# Substitutions in a minibinder against chorismate mutase

Target, chorismate mutase: MFVRAVRGATTVENNDALEIIDETRNLLEEMIKKNEIKQDDVASVVFTVTKELNAAFPAVAARQIGWTDVALMCMSEIDVPGSLEKCIRVLIHINTEKKNSEIQNVYLKGAKILRPDLAAES

Starting binder: HHHHFDPNYVYVYLIIEKGKYYIEIEDLEYLMVQEITKEQFERYKKRGKEIIEKYGGEDSGLKVEVIDYDKDQ

In silico complex, binder last:
Amino acid sequence: MFVRAVRGATTVENNDALEIIDETRNLLEEMIKKNEIKQDDVASVVFTVTKELNAAFPAVAARQIGWTDVALMCMSEIDVPGSLEKCIRVLIHINTEKKNSEIQNVYLKGAKILRPDLAAES
Amino acid sequence: HHHHFDPNYVYVYLIIEKGKYYIEIEDLEYLMVQEITKEQFERYKKRGKEIIEKYGGEDSGLKVEVIDYDKDQ
């Protein structure tokens, strides 16, 4: 059993509460699917949003998928000029038998520019 | 604004009161209320329906209710 971290990111078109929540859920679901994550193995989840995204707490998306007993924290991403805008990032800490090489980080929509090396995947 | 909550649901209330529009979002841990424009209100109503339909209704983890206090007079 190892402690591993899974990273993910996506973007939204607008500072819209339901868009933020739903796109965060889409990201979480893909991270869960690719890494076979079970709720009981999740130690914590950190969510960040870029500063202009303040219409909702992205962590509420974890409730929609039944993660009611998981430690969650929402944060604002540091405001570095020229960085990717309208971005939601997620960091999941898990207990798993997977090795670091088996962890699959997930980048959706506009966040794919953060890991162009992963763009060749399906 | 609050009722019997299911911890697996996010509750969204789209509110009209005294000619103003609001969104309230509530779950197990978070509560927020923001004044919004009429354009945002209509957009949230449409998007809420789309999200619920995407997940087959009751499995969406999202409940959306429109509350029009001006209609009740």
């Amino acid at each position: 059993m190892f402690v591993r971290a899974v990273r993910g990111a996506t973007t939204v078109e607008n500072n819209d509460a339901l868009e933020i929540i739903d796109e965060t859920r889409n990201l979480l679901e893909e991270m869960i699917k690719k890494n076979e994550i079970k709720q009981d193995d999740v130690a914590s989840v950190v969510f960040t949003v870029t500063k202009e995204l303040n219409a909702a707490f992205p962590a509420v998306a974890a409730r929609q998928i039944g993660w009611t007993d998981v430690a969650l924290m929402c944060m604002s991403e540091i405001d570095v000029p020229g960085s990717l805008e309208k971005c939601i990032r997620v960091l999941i800490h898990i207990n798993t038998e997977k090795k670091n090489s088996e962890i699959q980080n997930v980048y959706l929509k506009g966040a794919k520019i953060l890991r162009p090396d992963l763009a060749a995947e399906s | 604004h609050h009722h019997h909550f299911d911890p697996n649901y996010v509750y969204v209330y789209l509110i009209i009161e005294k000619g103003k529009y609001y969104i309230e979002i509530e779950d197990l841990e978070y509560l927020m209320v923001q004044e919004i424009t009429k354009e945002q209100f209509e957009r949230y109503k449409k998007r809420g329906k789309e999200i619920i339909e995407k997940y087959g209704g009751e499995d969406s983890g999202l409940k959306v209710e429109v509350i029009d206090y001006d209609k009740d007079q």

All structures and effects on binding described here were computed, and none was measured experimentally.

## R47D and K54S

Judged against the starting binder, the first baseline, the R47D/K54S design had a far looser predicted hold on the target. Binder helix residue R47 had rested on target L18 and E19, while K54 had formed a salt bridge with target D22 and a hydrogen bond to N26. No reliable pose emerged. Losing positive charge opposite this acidic surface was a plausible cause.

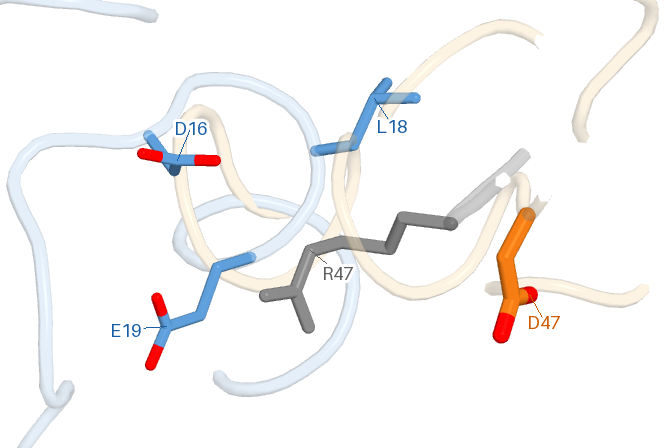
R47D overlaid on the earlier pose near target D16, L18 and E19, with the old side chain gray, the new one orange and target residues blue. Throughout, dashed lines are the polar contacts of just the one model drawn; the text goes by what most predictions agree on, which may be fewer bonds.

## D27Q and L62A

In the model, D27Q with L62A looked like a large step backward. Both positions lay in binder strands, where D27 had met target R63 and L62 had grazed target Q64. The design could not be placed with confidence, leaving the effect of each substitution unresolved.

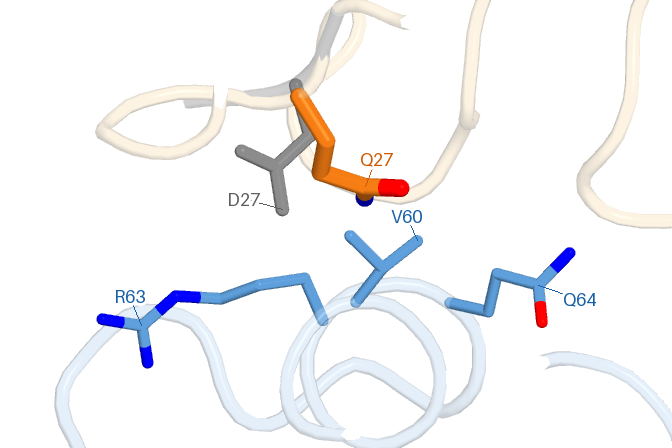
D27Q beside target V60, R63 and Q64.

## Q34L and R47N

On this prediction, Q34L with R47N would make binding far weaker. Binder Q34, in the third strand, had hydrogen-bonded to the backbone of target N54, which a leucine side chain cannot do. The design also gave up R47 again, although without a dependable pose neither loss could be singled out.

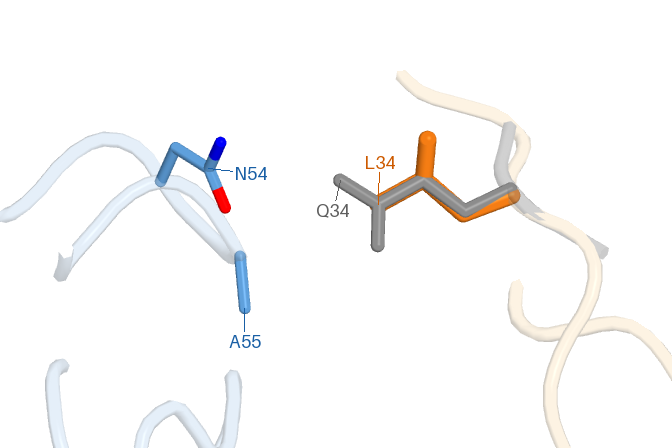
Q34L overlaid on the earlier pose near target N54 and A55.

## Q34R and Y44D

The Q34R/Y44D design won on predicted affinity and became the baseline. Binder R34 kept the bond to the target N54 backbone. In the binder helix, Y44 had covered target D16, A17 and L18 and bonded to the A17 backbone, whereas D44 touched L18 and bonded to its backbone. Binder Q40 gained a bond to the target N15 backbone, and binder R43 and M32 reached target N14 and A55, respectively. The smaller aspartate may have let the helix settle closer, despite the like charge of target D16.

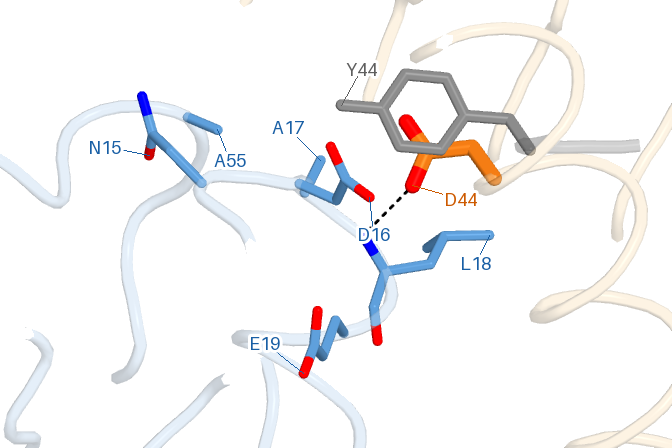
Y44D among target N15, D16, A17, L18 and E19.

## R34Y and Y55I

Computed affinity after R34Y and Y55I stood about level with that of the baseline, which was retained. Binder Y34 lay against target A55 and bonded to its backbone instead of that of N54. In the binder helix, I55 preserved contact with target R25 but lacked the tyrosine's hydrogen bonds to target N26 and E29. Either those bonds contributed little or the change at position 34 offset their loss.

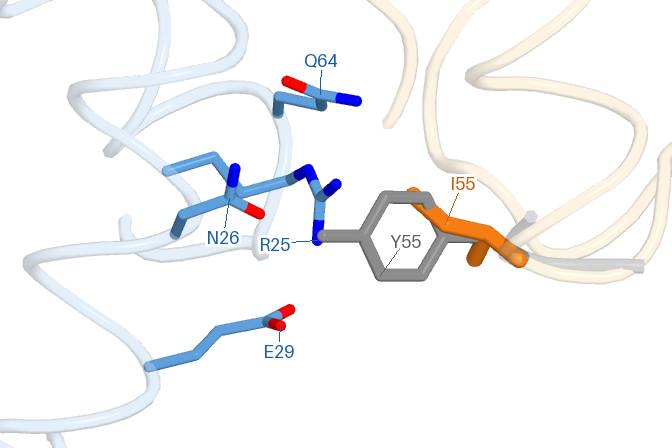
Y55I near target R25, N26, E29 and Q64.

## Q40E and Y55R

Changing the binder by Q40E and Y55R impaired modelled binding. Binder E40 lost the bond to the target N15 backbone. Binder R55 formed salt bridges with target D22 and E29 and still bonded to N26, but it brought a positive charge close to target R25. That repulsion, or the missing backbone bond, may have outweighed the new pairings.

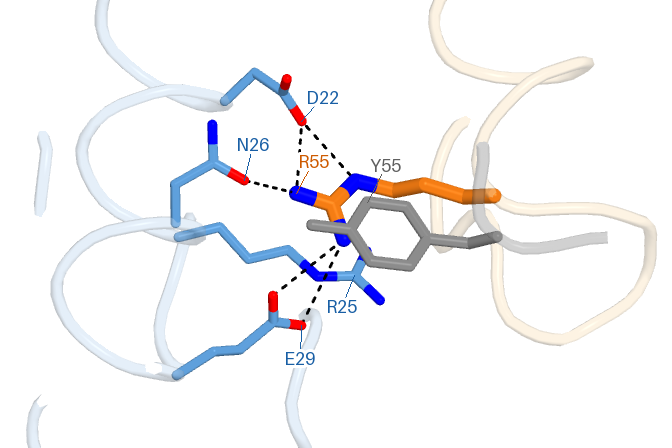
Y55R near target D22, R25, N26 and E29.

## R34L and D44Y

Relative to the baseline, the predicted hold of the R34L/D44Y design was looser. Binder L34 made no lasting contact, forfeiting the bond to the target N54 backbone. Binder Y44 returned to its earlier place over target D16, A17 and L18, and the contacts of binder Q40 with target N15 and binder R43 with target N14 disappeared. This fitted the idea that a bulky ring held that end of the helix away.

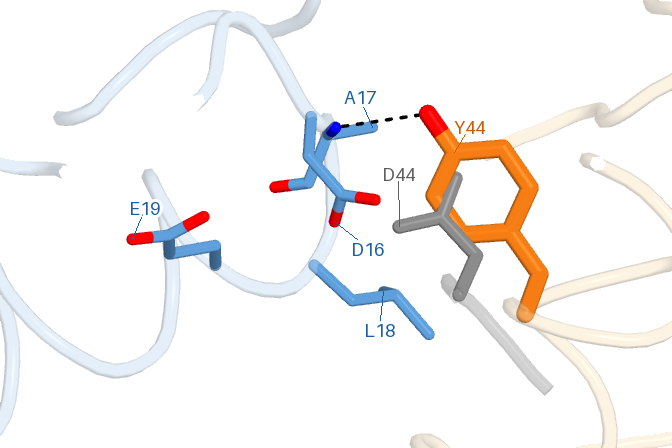
D44Y against target D16, A17, L18 and E19.

## N8D and I51Y

The N8D/I51Y design appeared to be a setback for predicted binding. Binder loop residue N8 had only skimmed the target, and D8 made no stable contact. In the binder helix, I51 had touched target D22, and Y51 added hydrogen bonds to target R25 and Q64. However, the binder S60 backbone lost its bond to Q64 and binder Y55 its bond to target E29, suggesting that the ring disturbed existing interactions.

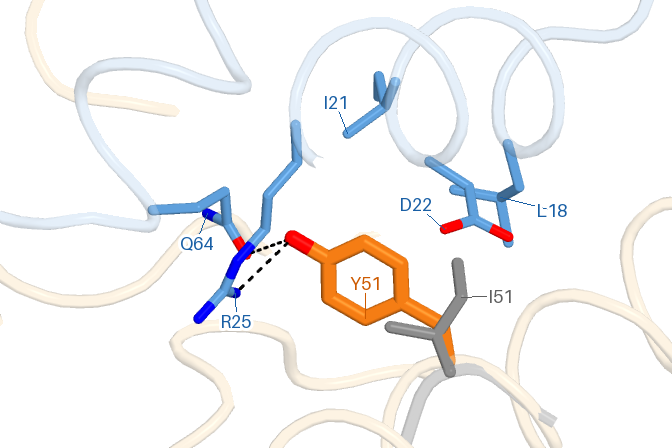
I51Y among target L18, I21, D22, R25 and Q64.

## L28K and G57P

Together, L28K and G57P were predicted to strengthen binding, and both were carried forward. Binder loop residue K28 kept the leucine's contact with target T68 and added a salt bridge to D69, pairing with an acid that leucine could not complement. Nearby, binder D27 gained a salt bridge with target R63. Binder position 57, in another loop, made no steady contact before or after, so any contribution from proline was presumably indirect.

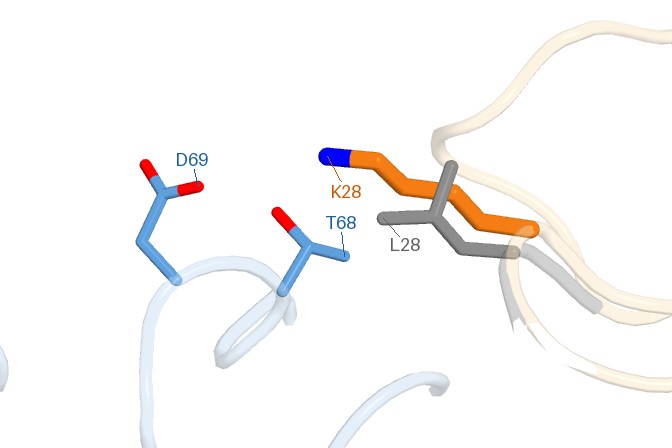
L28K beside target T68 and D69.

## R47M and G61D

Against the new baseline, the R47M/G61D design lost heavily on computed affinity. Binder R47 had lain across target L18 and formed salt bridges with E19, D22 and E23, while binder loop residue G61 had brushed target R25 and Q64. No trustworthy pose was obtained. Methionine offers length without charge, so it probably could not satisfy the acidic patch, although the added aspartate may also have contributed.

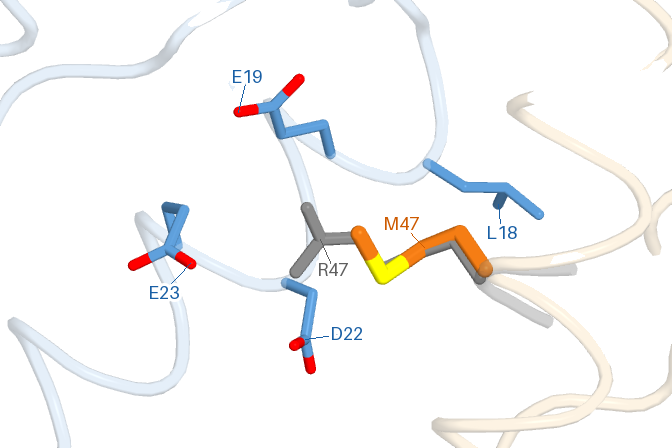
R47M facing target L18, E19, D22 and E23.

## Q40E and D44Y

Expected affinity after Q40E and D44Y fell far below that of the baseline. Binder E40 again failed to engage the target N15 backbone, and binder Y44 traded the aspartate's bond to the target L18 backbone for one to A17. Farther away, binder D27 lost its salt bridge with target R63, suggesting that changes in the helix could unsettle the strands too.

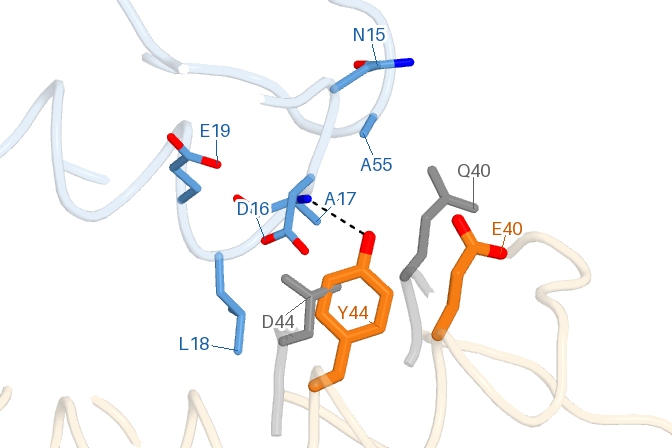
D44Y and Q40E near target N15, D16, A17, L18 and E19.

## P7S and R43V

Introducing P7S and R43V reduced predicted binding. Binder loop position 7 remained in marginal contact with target T68. Binder R43 had lain against target N14 and formed a salt bridge with D16, whereas the short, neutral V43 scarcely reached D16. The lost arginine was therefore the likelier cause.

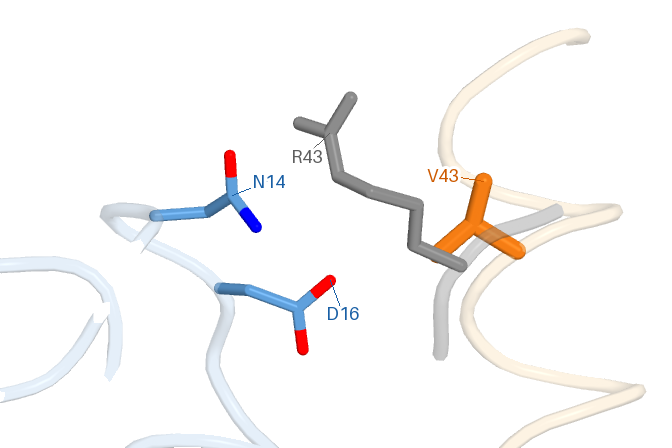
R43V beside target N14 and D16.

## R34Q and D44Y

With R34Q and D44Y, the modelled grip on the target was much looser than the baseline's. Both substitutions restored starting residues. Binder Q34 touched target A55 but lacked the bond to the N54 backbone, and binder Y44 again covered target D16, A17 and L18. Binder Q40 lost its bond to target N15, and binder R43 no longer lay against target N14 and D16. The reversal supported R34 and D44 as a pair without separating their effects.

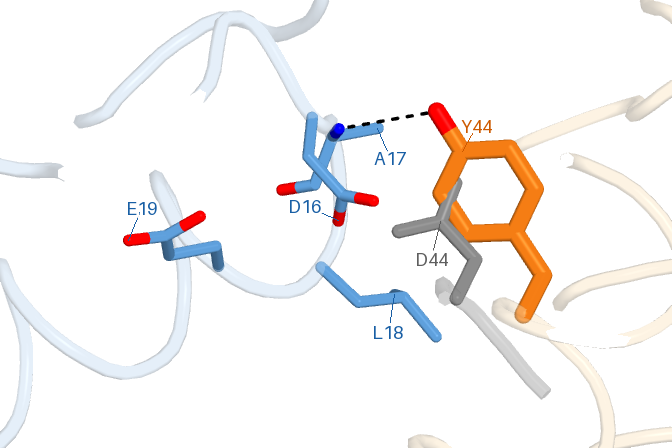
D44Y near target D16, A17, L18 and E19.

## D59A and S60V

The D59A/S60V design looked like a step backward in the prediction. The backbones of binder loop residues D59 and S60 had hydrogen-bonded to target R25. Binder A59 disengaged, and V60 merely leaned on R25, though it kept the backbone bond to target Q64. Binder R47 also lost its salt bridges with target D22 and E23. The nonpolar side chains may have altered how the loop presented its backbone.

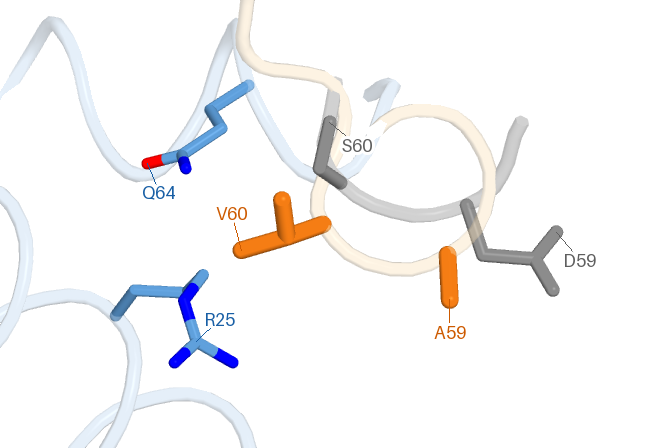
S60V and D59A beside target R25 and Q64.

## V10Q and K28H

By this calculation, V10Q with K28H would make binding much weaker. Binder V10, in the first strand, had sat against target V60 and Q64. Its replacement bonded to the V60 backbone but no longer met Q64. Binder H28, shorter than lysine and usually neutral, lost both target T68 and the salt bridge with D69. Either substitution could have been costly.

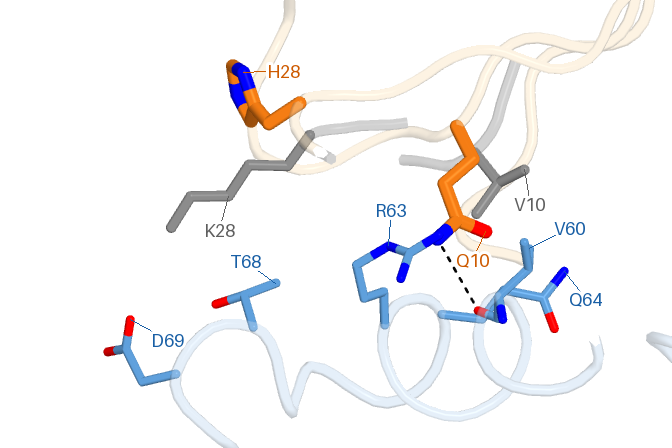
V10Q and K28H with target V60, R63, Q64, T68 and D69.

## D27Q and G61D

The D27Q/G61D design lost to the baseline on predicted affinity. Binder Q27 exchanged the salt bridge with target R63 for a hydrogen bond to the V60 backbone, and binder K28 lost its pairing with target D69. The binder D61 backbone bonded to target Q64, apparently too little to compensate. Because D61 was compatible with a defined pose here, R47M was the stronger suspect in the R47M/G61D result.

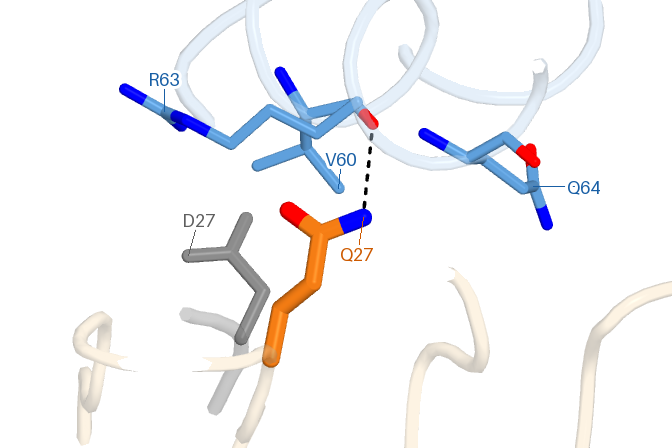
D27Q near target V60, R63 and Q64.

## V33S and L62M

Predicted affinity after V33S and L62M stood above that of the baseline, and both were kept. In the binder's fourth strand, L62 had only just reached target Q64, whereas M62 nestled against both L18 and Q64. The longer, flexible methionine plausibly filled the space between them. Binder position 33, in the third strand, had no steady contact in either form, although an indirect effect could not be excluded.

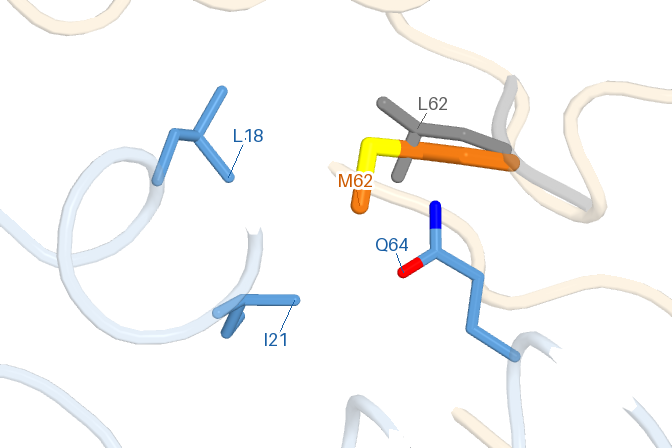
L62M among target L18, I21 and Q64.

## V10I and R43Y

The substitutions V10I and R43Y brought a large impairment in computed binding. Binder I10 retained target V60 and Q64 and added R63. Binder Y43 hydrogen-bonded to target E19 but gave up the salt bridge with D16, while binder Q40 and D44 lost their bonds to the target backbone and binder R47 its salt bridge with E19. The clustering of losses along the helix pointed toward R43Y.

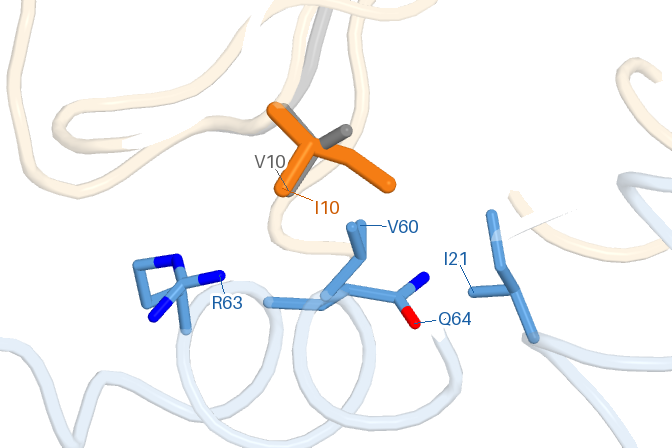
V10I near target I21, V60, R63 and Q64.

## D44Y and Y55H

Judged against the baseline, the D44Y/Y55H design was predicted to hold the target far more loosely. Binder Y44 once more bonded to the backbone of target A17 instead of L18, and binder Q40 and R43 lost target N15 and N14, respectively. Binder H55 stayed against target R25 but bonded to D22 in place of N26 and E29. The changes around position 44 repeated those in earlier weakened designs, although H55 may have added to the cost.

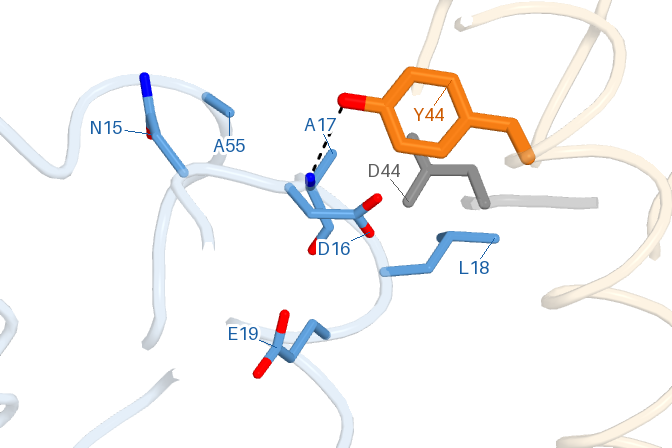
D44Y among target N15, D16, A17, L18 and E19.

## The design carrying L28K, V33S, Q34R, Y44D, G57P and L62M

The best design overall combined Q34R/Y44D, L28K/G57P and V33S/L62M. It was predicted to bind far better than the starting binder, with a confidently modelled interface.

Final binder: HHHHFDPNYVYVYLIIEKGKYYIEIEDKEYLMSREITKEQFERDKKRGKEIIEKYGPEDSGMKVEVIDYDKDQ

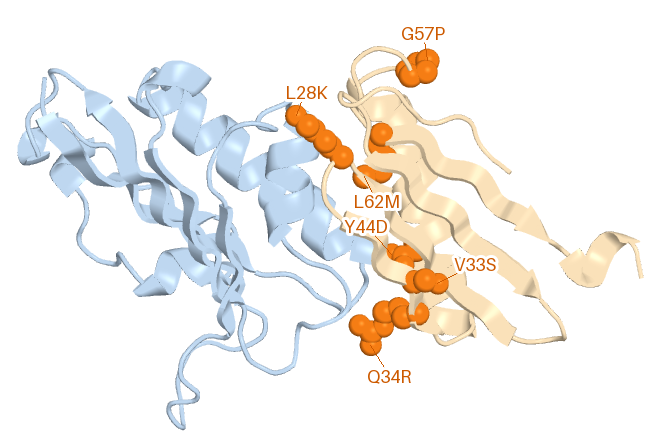
The whole final complex, with the target pale blue, the binder pale orange and side chains that differ from the start as orange spheres.

Because substitutions came in pairs, preferences at single positions remain inferences. The predictions favored a binder helix presenting positive charge to the target's acidic face, with R43 at target D16 and R47 at target E19, D22 and E23. They also favored polar side chains that bond to the target backbone: binder Q40 to N15, the small D44 to L18 and, from a strand, R34 to N54.

Elsewhere, the models preferred complementary charges, with binder D27 opposite target R63 and binder K28 opposite target D69. Nonpolar contact came from binder V10 on target V60 and Q64, and from binder V12 and M62 on target L18. The binder S60 backbone engaged target R25 and Q64. Binder Y55 bonded to target N26 and E29, although isoleucine was tolerated there alongside R34Y.

The predictions argued against removing the binder's charges at positions 27, 28, 43 and 47, and against tyrosine at 44 or 51, glutamate at 40 and nonpolar residues at 59 and 60. New contacts generally did not improve predicted binding when they came at the expense of these salt bridges and backbone hydrogen bonds.